Design review of an antibody Fv against a Pseudomonas syringae protein

The target was a peptidoglycan binding-like domain-containing protein from the Pseudomonas syringae group, possibly a single domain of it.

Target sequence: MLATNLPSVSWFQQQLARLGWSTPQTGELDTATRQVIAAFQMHYRPARFYGEPDTQSAAILQVLNHLK

Starting Fv: VH: EVQLVESGGGLVQPGGSLRLSCSASGFTFSDSYMHWVRQVPGKGLVWISFTSPFIGFTAYADSVRGRFIISRDNAKNTLYLEMNNLRGEDTAVYYCARETPHSTDWGQGTLVTVSS VL: DIQLTQSPDSLAVSLGERATINCKSSQSLGNLLLATMDLNWYQQRPGQPPRLLIHWGSTRASGVPDRFSGSGFGTDFTLTITSLQAEDVAIYYCQQLGRYSDTFGQGTKLEIK

Folding the sequences together gives this model.
């Protein structure tokens, strides 16, 4: 996995929506966005699902959306 | 500043119950993993339970599953541990702990003694 | 629950030298997709609560000096402390991170000769 800078909240919202997760497109880390991130993390990084954007979650999103 | 203050410890007989509380301040309580961890004085750390942020997923060590119940009240910024059917091996200092992706914060602990 | 076994139970190392503490898990903790390990290291100095040193196998926590490093893969993990200092006298714990449970190792006591 690439060690990268943390993408924006908008990027996370867009990539989650592209993958099929119902995600607000606000650019803000609101409660609904955090809940979707936590649910995503529960599925793909189940050891911890903090509900915050992080570089591990970004890397997983990049891989999953690349395979589409 | 982050503060975690445990209370509710004390002396209880085997088979008894206690409810521990952890009062939290200095952070957005609902956004953090919250844990209970115990330590017999002079011994190692033993993880007991956590509850996850937002979703409220709970997890327990095998040794306490079915006897202990973790819960949080976000309106009161308080974490709870309901301990039932207590045994001698449950005697320890019980710590409340906050976990973020970057750090942990710990309380000073509350002593639970299970003795006849 | 996963078992974590640390070795040695205690060690004494001279100031400025290197200490190596091992942790072995009963199950693999790796995630090949993430190239990370579901394992943390903690330091507990006398009379203090534990302090996170290393998370996800090898990433230093905020404010942790670079003389602390974590490594390992699968079931075998190592905390390495170089240039030992007097403030490093503590008990060190590994911790497995899990969806359904966490586990601490039994601890390793480090003393300075």
């Amino acid at each position: 996995m690439l060690a990268t800078n943390l993408p924006s909240v908008s990027w996370f919202q867009q990539q989650l929506a592209r993958l099929g997760w119902s995600t607000p497109q606000t650019g803000e880390l609101d409660t609904a966005t955090r809940q979707v991130i936590a649910a995503f993390q529960m599925h793909y990084r189940p050891a911890r699902f903090y509900g915050e954007p992080d570089t591990q979650s970004a890397a997983i999103l990049q891989v999953l959306n690349h395979l589409k | 500043e982050v503060q975690l203050v445990e209370s509710g410890g004390g002396l209880v007989q085997p088979g008894g119950s206690l409810r521990l509380s952890c009062s939290a301040s200095g952070f957005t309580f609902s956004d953090s993993y919250m844990h209970w961890v115990r330590q017999v004085p002079g011994k190692g750390l033993v993880w007991i339970s956590f509850t996850s942020p937002f979703i409220g997923f709970t997890a327990y060590a095998d040794s306490v599953r079915g006897r202990f119940i973790i819960s949080r009240d976000n309106a009161k910024n308080t974490l709870y541990l309901e301990m039932n059917n207590l045994r001698g091996e449950d005697t320890a200092v019980y710590y409340c702990a906050r976990e973020t992706p970057h750090s942990t914060d710990w309380g000073q602990g509350t002593l639970v003694t299970v003795s006849s | 629950d996963i078992q974590l076994t640390q070795s040695p139970d205690s060690l004494a190392v001279s100031l400025g030298e290197r200490a190596t503490i091992n942790c072995k898990s009963s199950q693999s903790l790796g995630n090949l997709l993430l190239a990370t390990m579901d394992l943390n290291w903690y330091q507990q100095r006398p009379g203090q609560p534990p302090r996170l040193l290393i998370h996800w196998g090898s990433t230093r926590a905020s404010g942790v000096p670079d003389r602390f490093s974590g490594s390992g893969f699968g079931t075998d993990f190592t905390l390495t402390i170089t240039s030992l200092q007097a403030e490093d006298v503590a008990i060190y714990y590994c911790q497995q991170l899990g969806r359904y449970s966490d586990t601490f190792g039994q601890g390793t006591k480090l003393e300075i000769k």

The site centered on a target loop from R45 to D54, flanked by helical residues including R34, A38, M42 and Q56. Binder residues are marked heavy or light and numbered sequentially along each chain; unmarked residues belong to the target. All structures and binding effects here were computed rather than measured. Each mutant was made from, and compared with, the best design so far, called the working design.

When the binder carried light M37L, its predicted affinity rose. The methionine in CDR-L1 had made no steady contact, whereas the leucine's backbone hydrogen-bonded to Q56. The pose shifted and heavy-chain packing rearranged, so the benefit may have come from reseating the whole Fv. The replacement was kept.

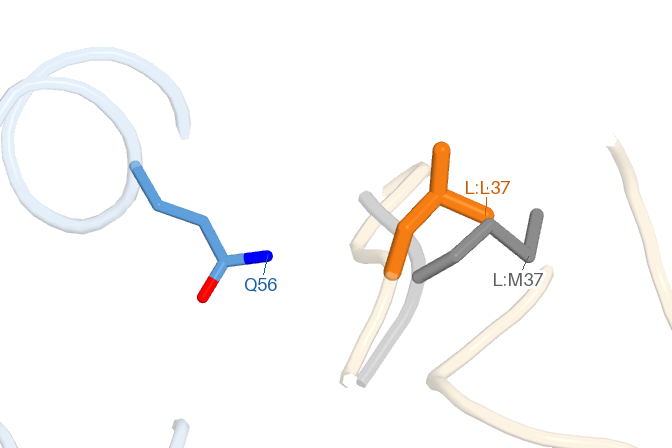
Light M37L is shown beside target Q56, with the old side chain gray, the new one orange and the target blue. These views use one predicted model apiece and draw its polar contacts as dashes; the text follows the consensus of the predictions, so the two can differ.

The heavy T100D mutant was predicted to perform on par with the working design. Both threonine and aspartate only grazed Y50 from this CDR-H3 position, and hydrogen bonds lost elsewhere carried no evident cost. Threonine stayed.

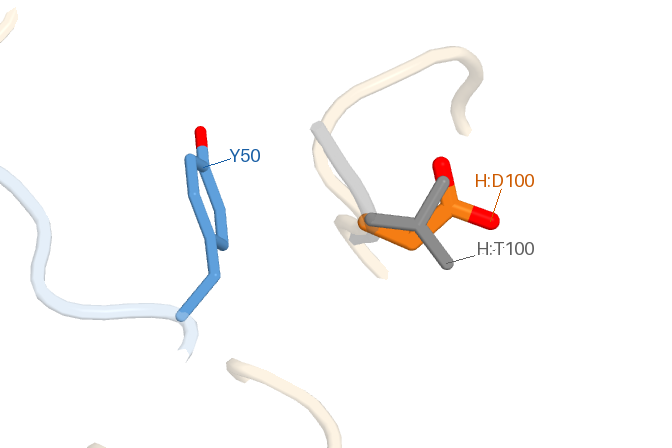
Heavy T100D is shown beside target Y50.

Bearing heavy F54S, heavy T100A and light L34G, the binder was expected to bind less strongly. Serine gave up the CDR-H2 ring's packing against R34, A38, Y50 and G51, glycine lost the leucine's contact with I60, and alanine still only brushed Y50. Lost hydrophobic surface was a plausible cause, though no replacement was isolated. None was kept.

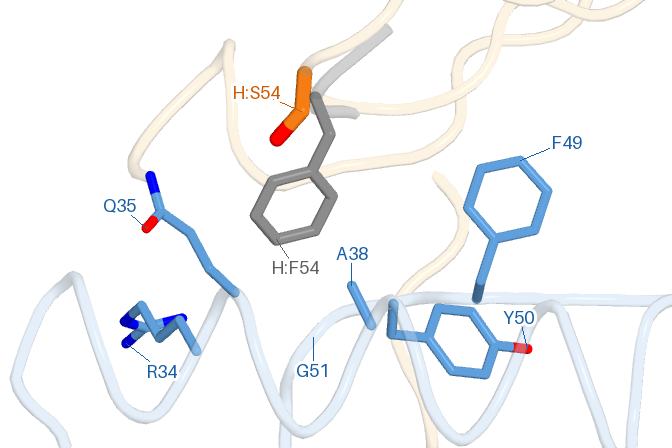
Heavy F54S is shown with target R34, A38, Y50 and G51.

With heavy D31N in place, computed affinity rose. The CDR-H1 aspartate had formed a salt bridge with R34, while asparagine only skimmed R34, Y50 and E52. The contacts did not explain the gain, although an exposed salt bridge can yield little once the cost of shedding water is paid. Asparagine was carried forward.

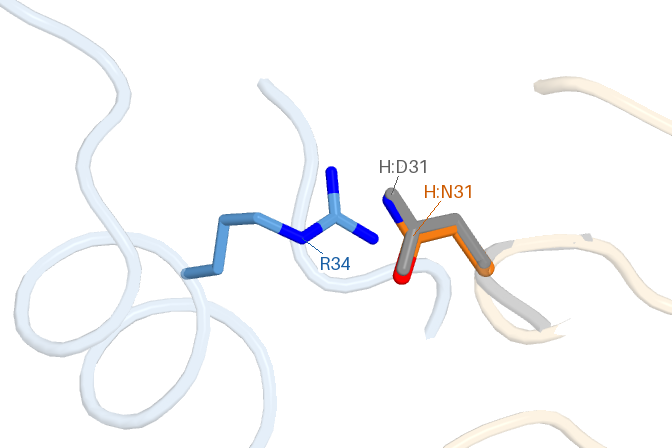
Heavy D31N is shown beside target R34.

The heavy P101A mutant outperformed the working design in the predictions. Proline had rested against Y50, E52 and D54. Alanine kept Y50 and E52 and added a backbone hydrogen bond to E52, while heavy H102 took up D54. Replacing proline frees a backbone NH, which may have allowed the new bond. Alanine joined the working design.

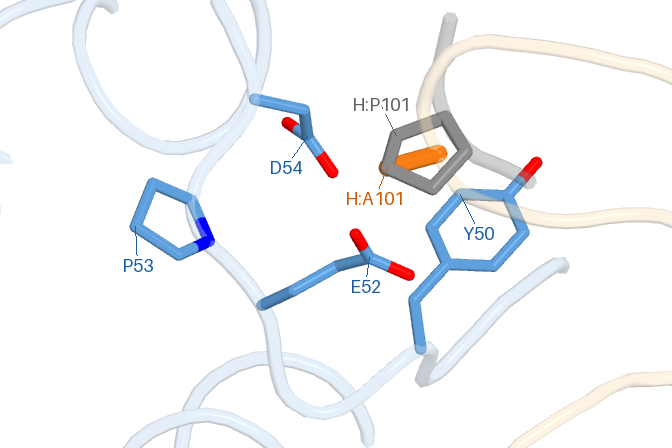
Heavy P101A is shown with target Y50, E52, P53 and D54.

Carrying heavy N31D, T100D and A101E, the binder was modelled to bind less strongly. Heavy D31 restored the salt bridge with R34, and heavy D100 remained at the edge of Y50. Glutamate lost the backbone bond to E52 and sat close to D54, while heavy H102 lost its hold on L6, P53 and D54. Repulsion from this acidic stretch probably contributed, and the set was dropped.

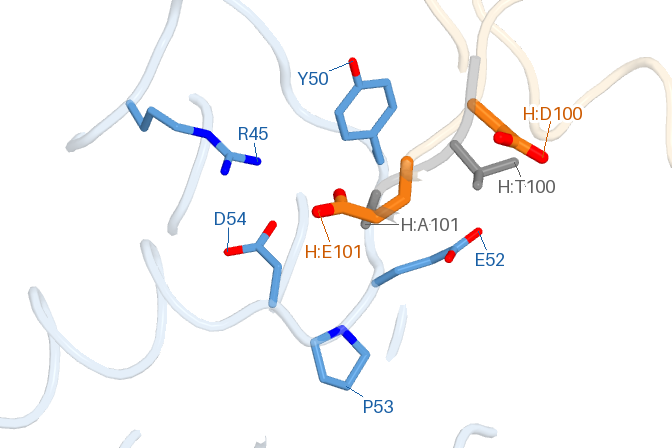
Heavy A101E and T100D are shown with target Y50, E52, P53 and D54.

When the binder carried light L34Y, its predicted affinity held steady. Tyrosine retained the leucine's contacts with I60 and V63 and reached L64, suggesting that extra packing at this margin was worth little. Leucine stayed.

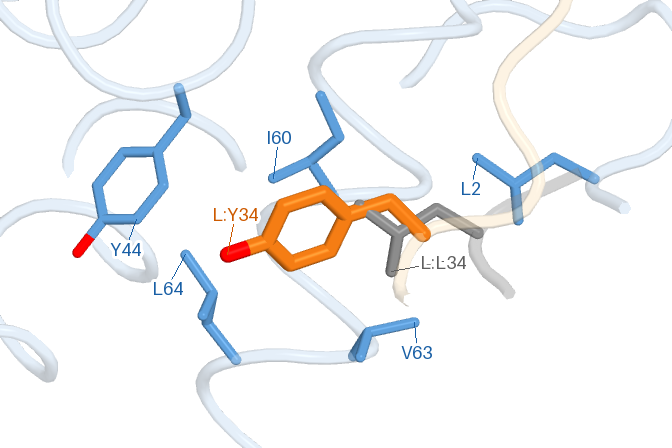
Light L34Y is shown with target I60, V63 and L64.

The mutant combining light L34I, D38W and L97R was predicted to perform far worse than the working design. Previously, light L34 had lain against I60 and V63, light D38 had grazed A47 and Q56, and light L97 had met R48. No reliable pose emerged, so the contacts could not explain the loss. The set was discarded.

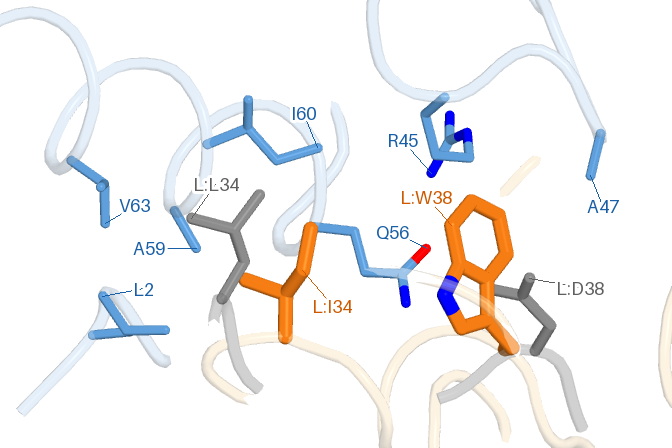
Light D38W and L34I are laid onto the earlier pose, near target A47, Q56, I60 and V63.

Bearing heavy Y33P, light L34I and light G98R, the binder was expected to bind far less strongly. Its pose was again uncertain. Heavy Y33 had packed against R48 and Y50 and hydrogen-bonded to the F49 backbone, while the light G98 backbone had bonded to R48. Disturbing these central contacts seemed a likelier cause than the conservative change beside I60 and V63. Nothing was kept.

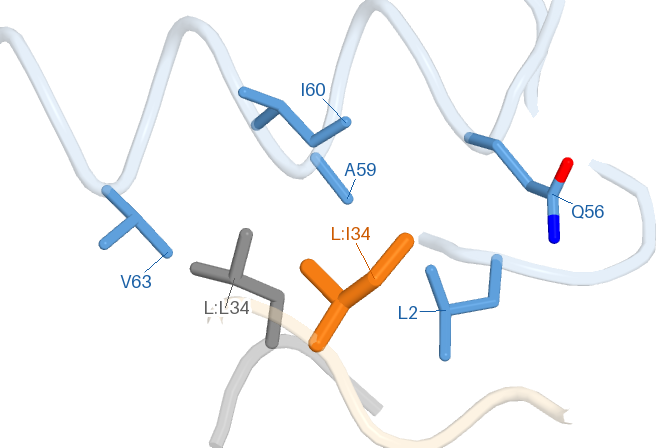
Light L34I is shown with target Q56, I60 and V63.

With heavy Y33N alone, computed affinity fell sharply. Asparagine scarcely reached F49 and Y50, losing the tyrosine's packing and its bond to the target backbone, and the pose shifted. A short polar side chain apparently could not stand in for the ring and hydroxyl. Tyrosine stayed.

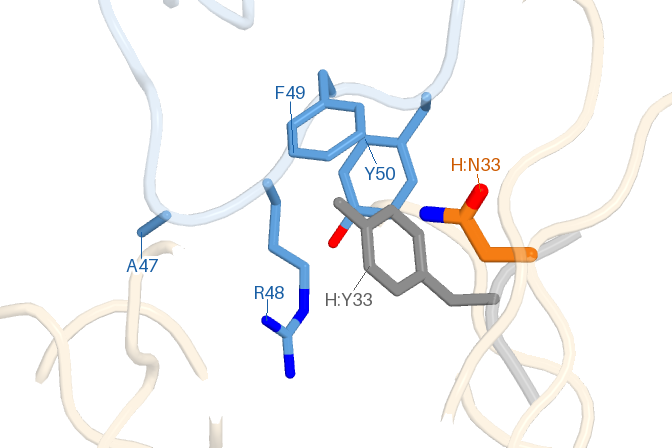
Heavy Y33N is shown with target R48, F49 and Y50.

The heavy I55G mutant fared far worse than the working design in the predictions. Isoleucine had covered M42 and F49, whereas glycine made no lasting contact, and neighboring heavy F54 came away from R34, Q35 and A38. The isoleucine probably both buried a hydrophobic patch and steadied CDR-H2, and it was retained.

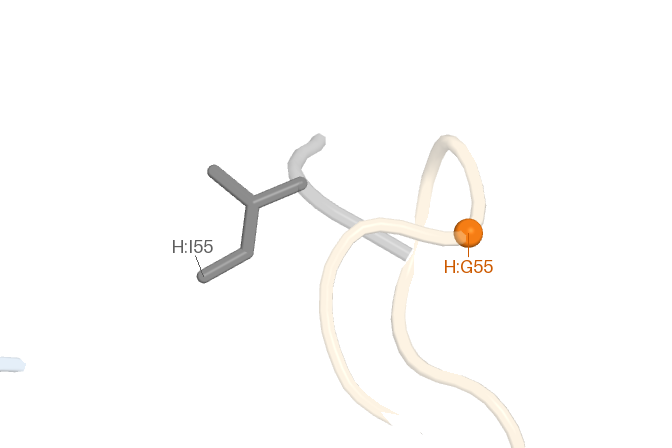
Heavy I55G is shown with the old binder laid onto the new pose.

Carrying heavy Y33G, the binder was modelled to bind much more weakly. Glycine preserved none of the tyrosine's contacts with R48, F49 and Y50, and new packing of heavy F57 against F49 evidently did not compensate. The replacement was dropped.

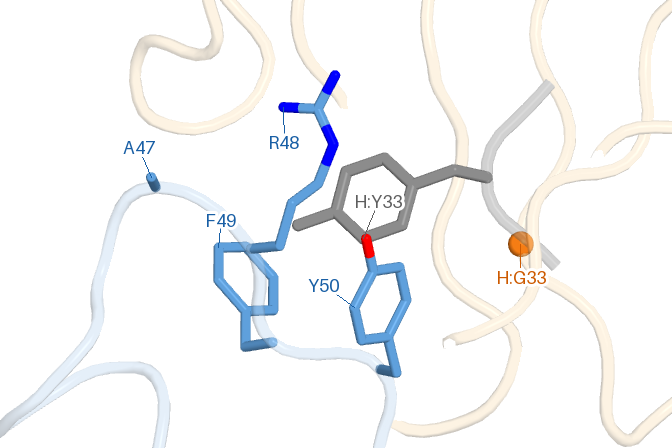
Heavy Y33G is shown with target R48, F49 and Y50.

When the binder carried heavy Y33I, heavy F50D and light W56Y, its predicted affinity fell steeply. Isoleucine kept only Y50, and aspartate barely reached R48, where phenylalanine had packed. In CDR-L2, tyrosine preserved the tryptophan's packing but lost its hydrogen bond to Y50. A looser enclosure of R48 may have mattered, but the effects could not be separated. None was kept.

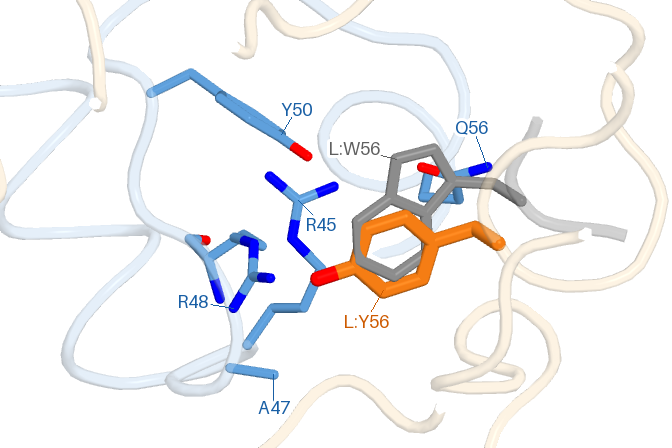
Light W56Y is shown with target R45, R48, Y50 and Q56.

The heavy F54D mutant was predicted to perform worse than the working design. The ring had spanned R34, Q35, A38, Y50 and G51, while aspartate found no stable partner, even in R34. Together with the earlier serine, this suggested a need for nonpolar bulk. Phenylalanine stayed.

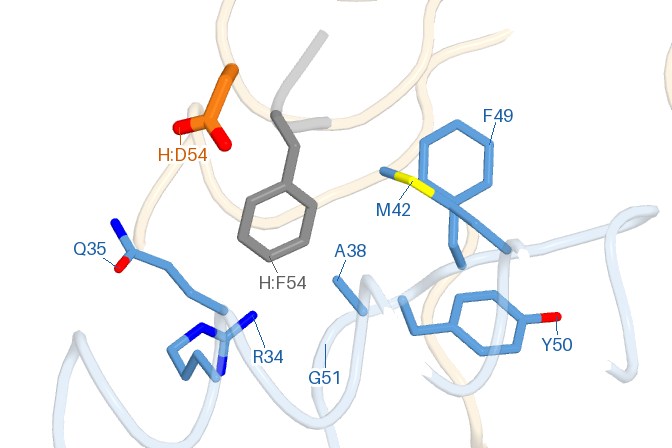
Heavy F54D is shown with target R34, Q35, A38, Y50 and G51.

Bearing light R99K, the binder was expected to bind with about the same strength. Lysine lay against P46 as arginine had, so either long basic side chain seemed to suit this CDR-L3 position. Arginine was retained.

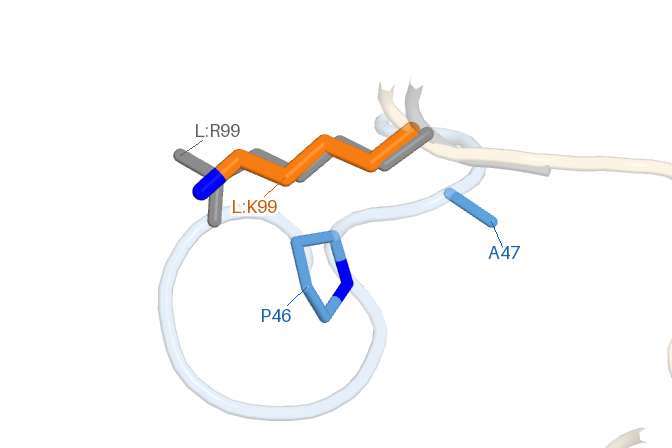
Light R99K is shown with target P46 and A47.

With light L37I, D38F and L97N together, computed affinity fell. Isoleucine kept the backbone bond to Q56, and asparagine still met R48. Phenylalanine gained packing against R45 as light W56 lost it, hinting at competition between the rings, though the cause remained unclear. The set was dropped.

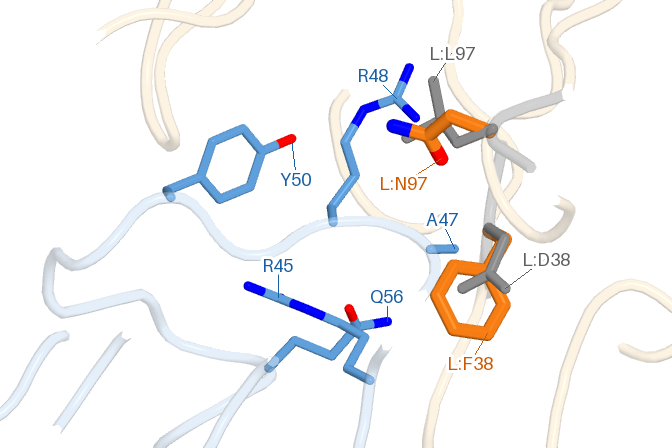
Light L97N and D38F are shown with target R45, A47, R48 and Q56.

The mutant combining heavy S32Y, light L97R and light Y100F was predicted to perform better than the working design. Tyrosine hydrogen-bonded to R34 where serine had made no steady contact. Arginine kept the leucine's packing against R48 and added a hydrogen bond to Y50, while light F100, like its predecessor, stayed off the target. Either new bond could have helped, as could new packing of light L37 against R45 and R48. Light L97R had also appeared in a mutant with no reliable pose, showing how little a group's result says about each member. All three were kept.

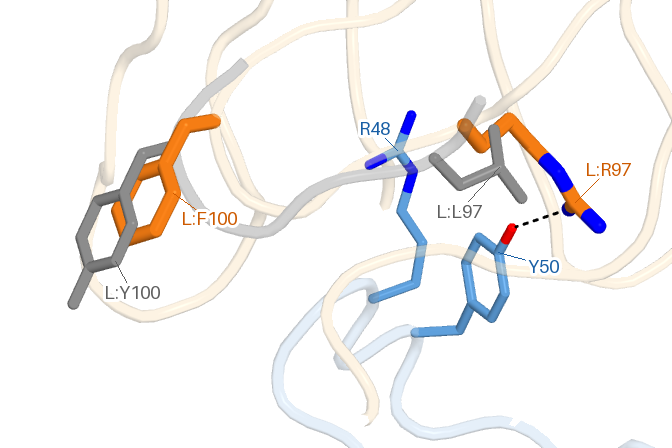
Light L97R and Y100F are shown with target R48 and Y50.

Carrying heavy Y33R, the binder was modelled to bind far less strongly. Arginine still touched R48 but lost Y50 and the bond to the F49 backbone. Both it and light R97 now placed positive charge near R48, so repulsion probably compounded the loss of the ring. Tyrosine stayed.

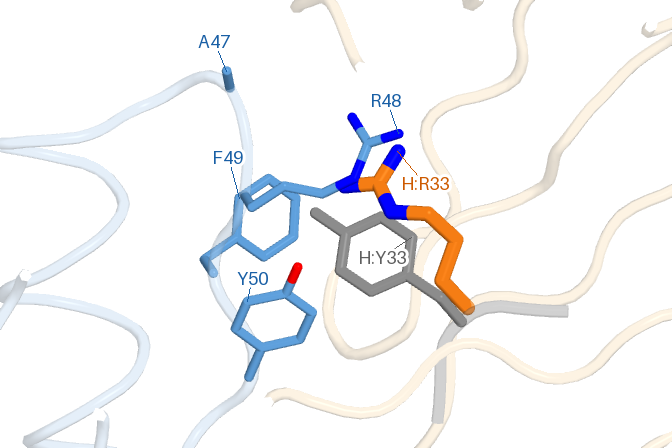
Heavy Y33R is shown with target R48, F49 and Y50.

The best design carried heavy D31N, S32Y and P101A with light M37L, L97R and Y100F. It was predicted to bind far better than the starting Fv, with a confidently modelled interface.

Final Fv: VH: EVQLVESGGGLVQPGGSLRLSCSASGFTFSNYYMHWVRQVPGKGLVWISFTSPFIGFTAYADSVRGRFIISRDNAKNTLYLEMNNLRGEDTAVYYCARETAHSTDWGQGTLVTVSS VL: DIQLTQSPDSLAVSLGERATINCKSSQSLGNLLLATLDLNWYQQRPGQPPRLLIHWGSTRASGVPDRFSGSGFGTDFTLTITSLQAEDVAIYYCQQRGRFSDTFGQGTKLEIK

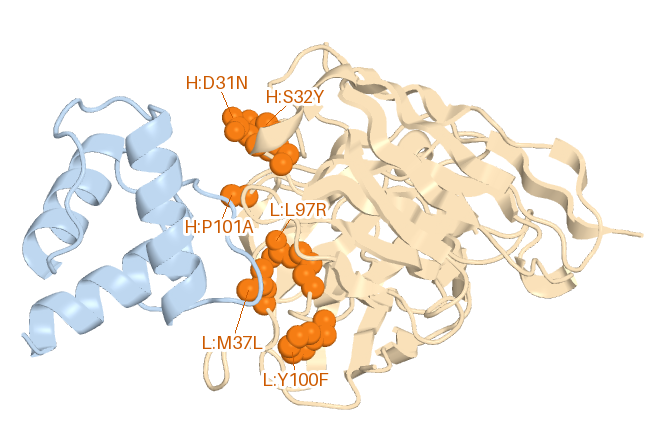
The final complex is shown with the target pale blue, the binder pale orange and the changed side chains as orange spheres.

Overall, the predictions favored a binder that enclosed target R48, F49 and Y50. Heavy Y33 appeared central, since every mutant lacking it fared far worse. Heavy F54 and I55 called for hydrophobic bulk over A38, M42 and the loop's aromatic rings. Heavy E99 and light D102 supplied salt bridges to R48, though neither was varied. Around this core, the predictions preferred neutral asparagine at heavy 31, alanine over proline at heavy 101 and leucine at light 37, with heavy Y32 and light R97 supported only as part of a group. Light 34 tolerated tyrosine and light 99 tolerated lysine, without gain. The predictions argued against shrinking the central aromatic and hydrophobic side chains, against arginine at heavy 33 beside R48 and, less certainly, against adding acid near target E52 and D54.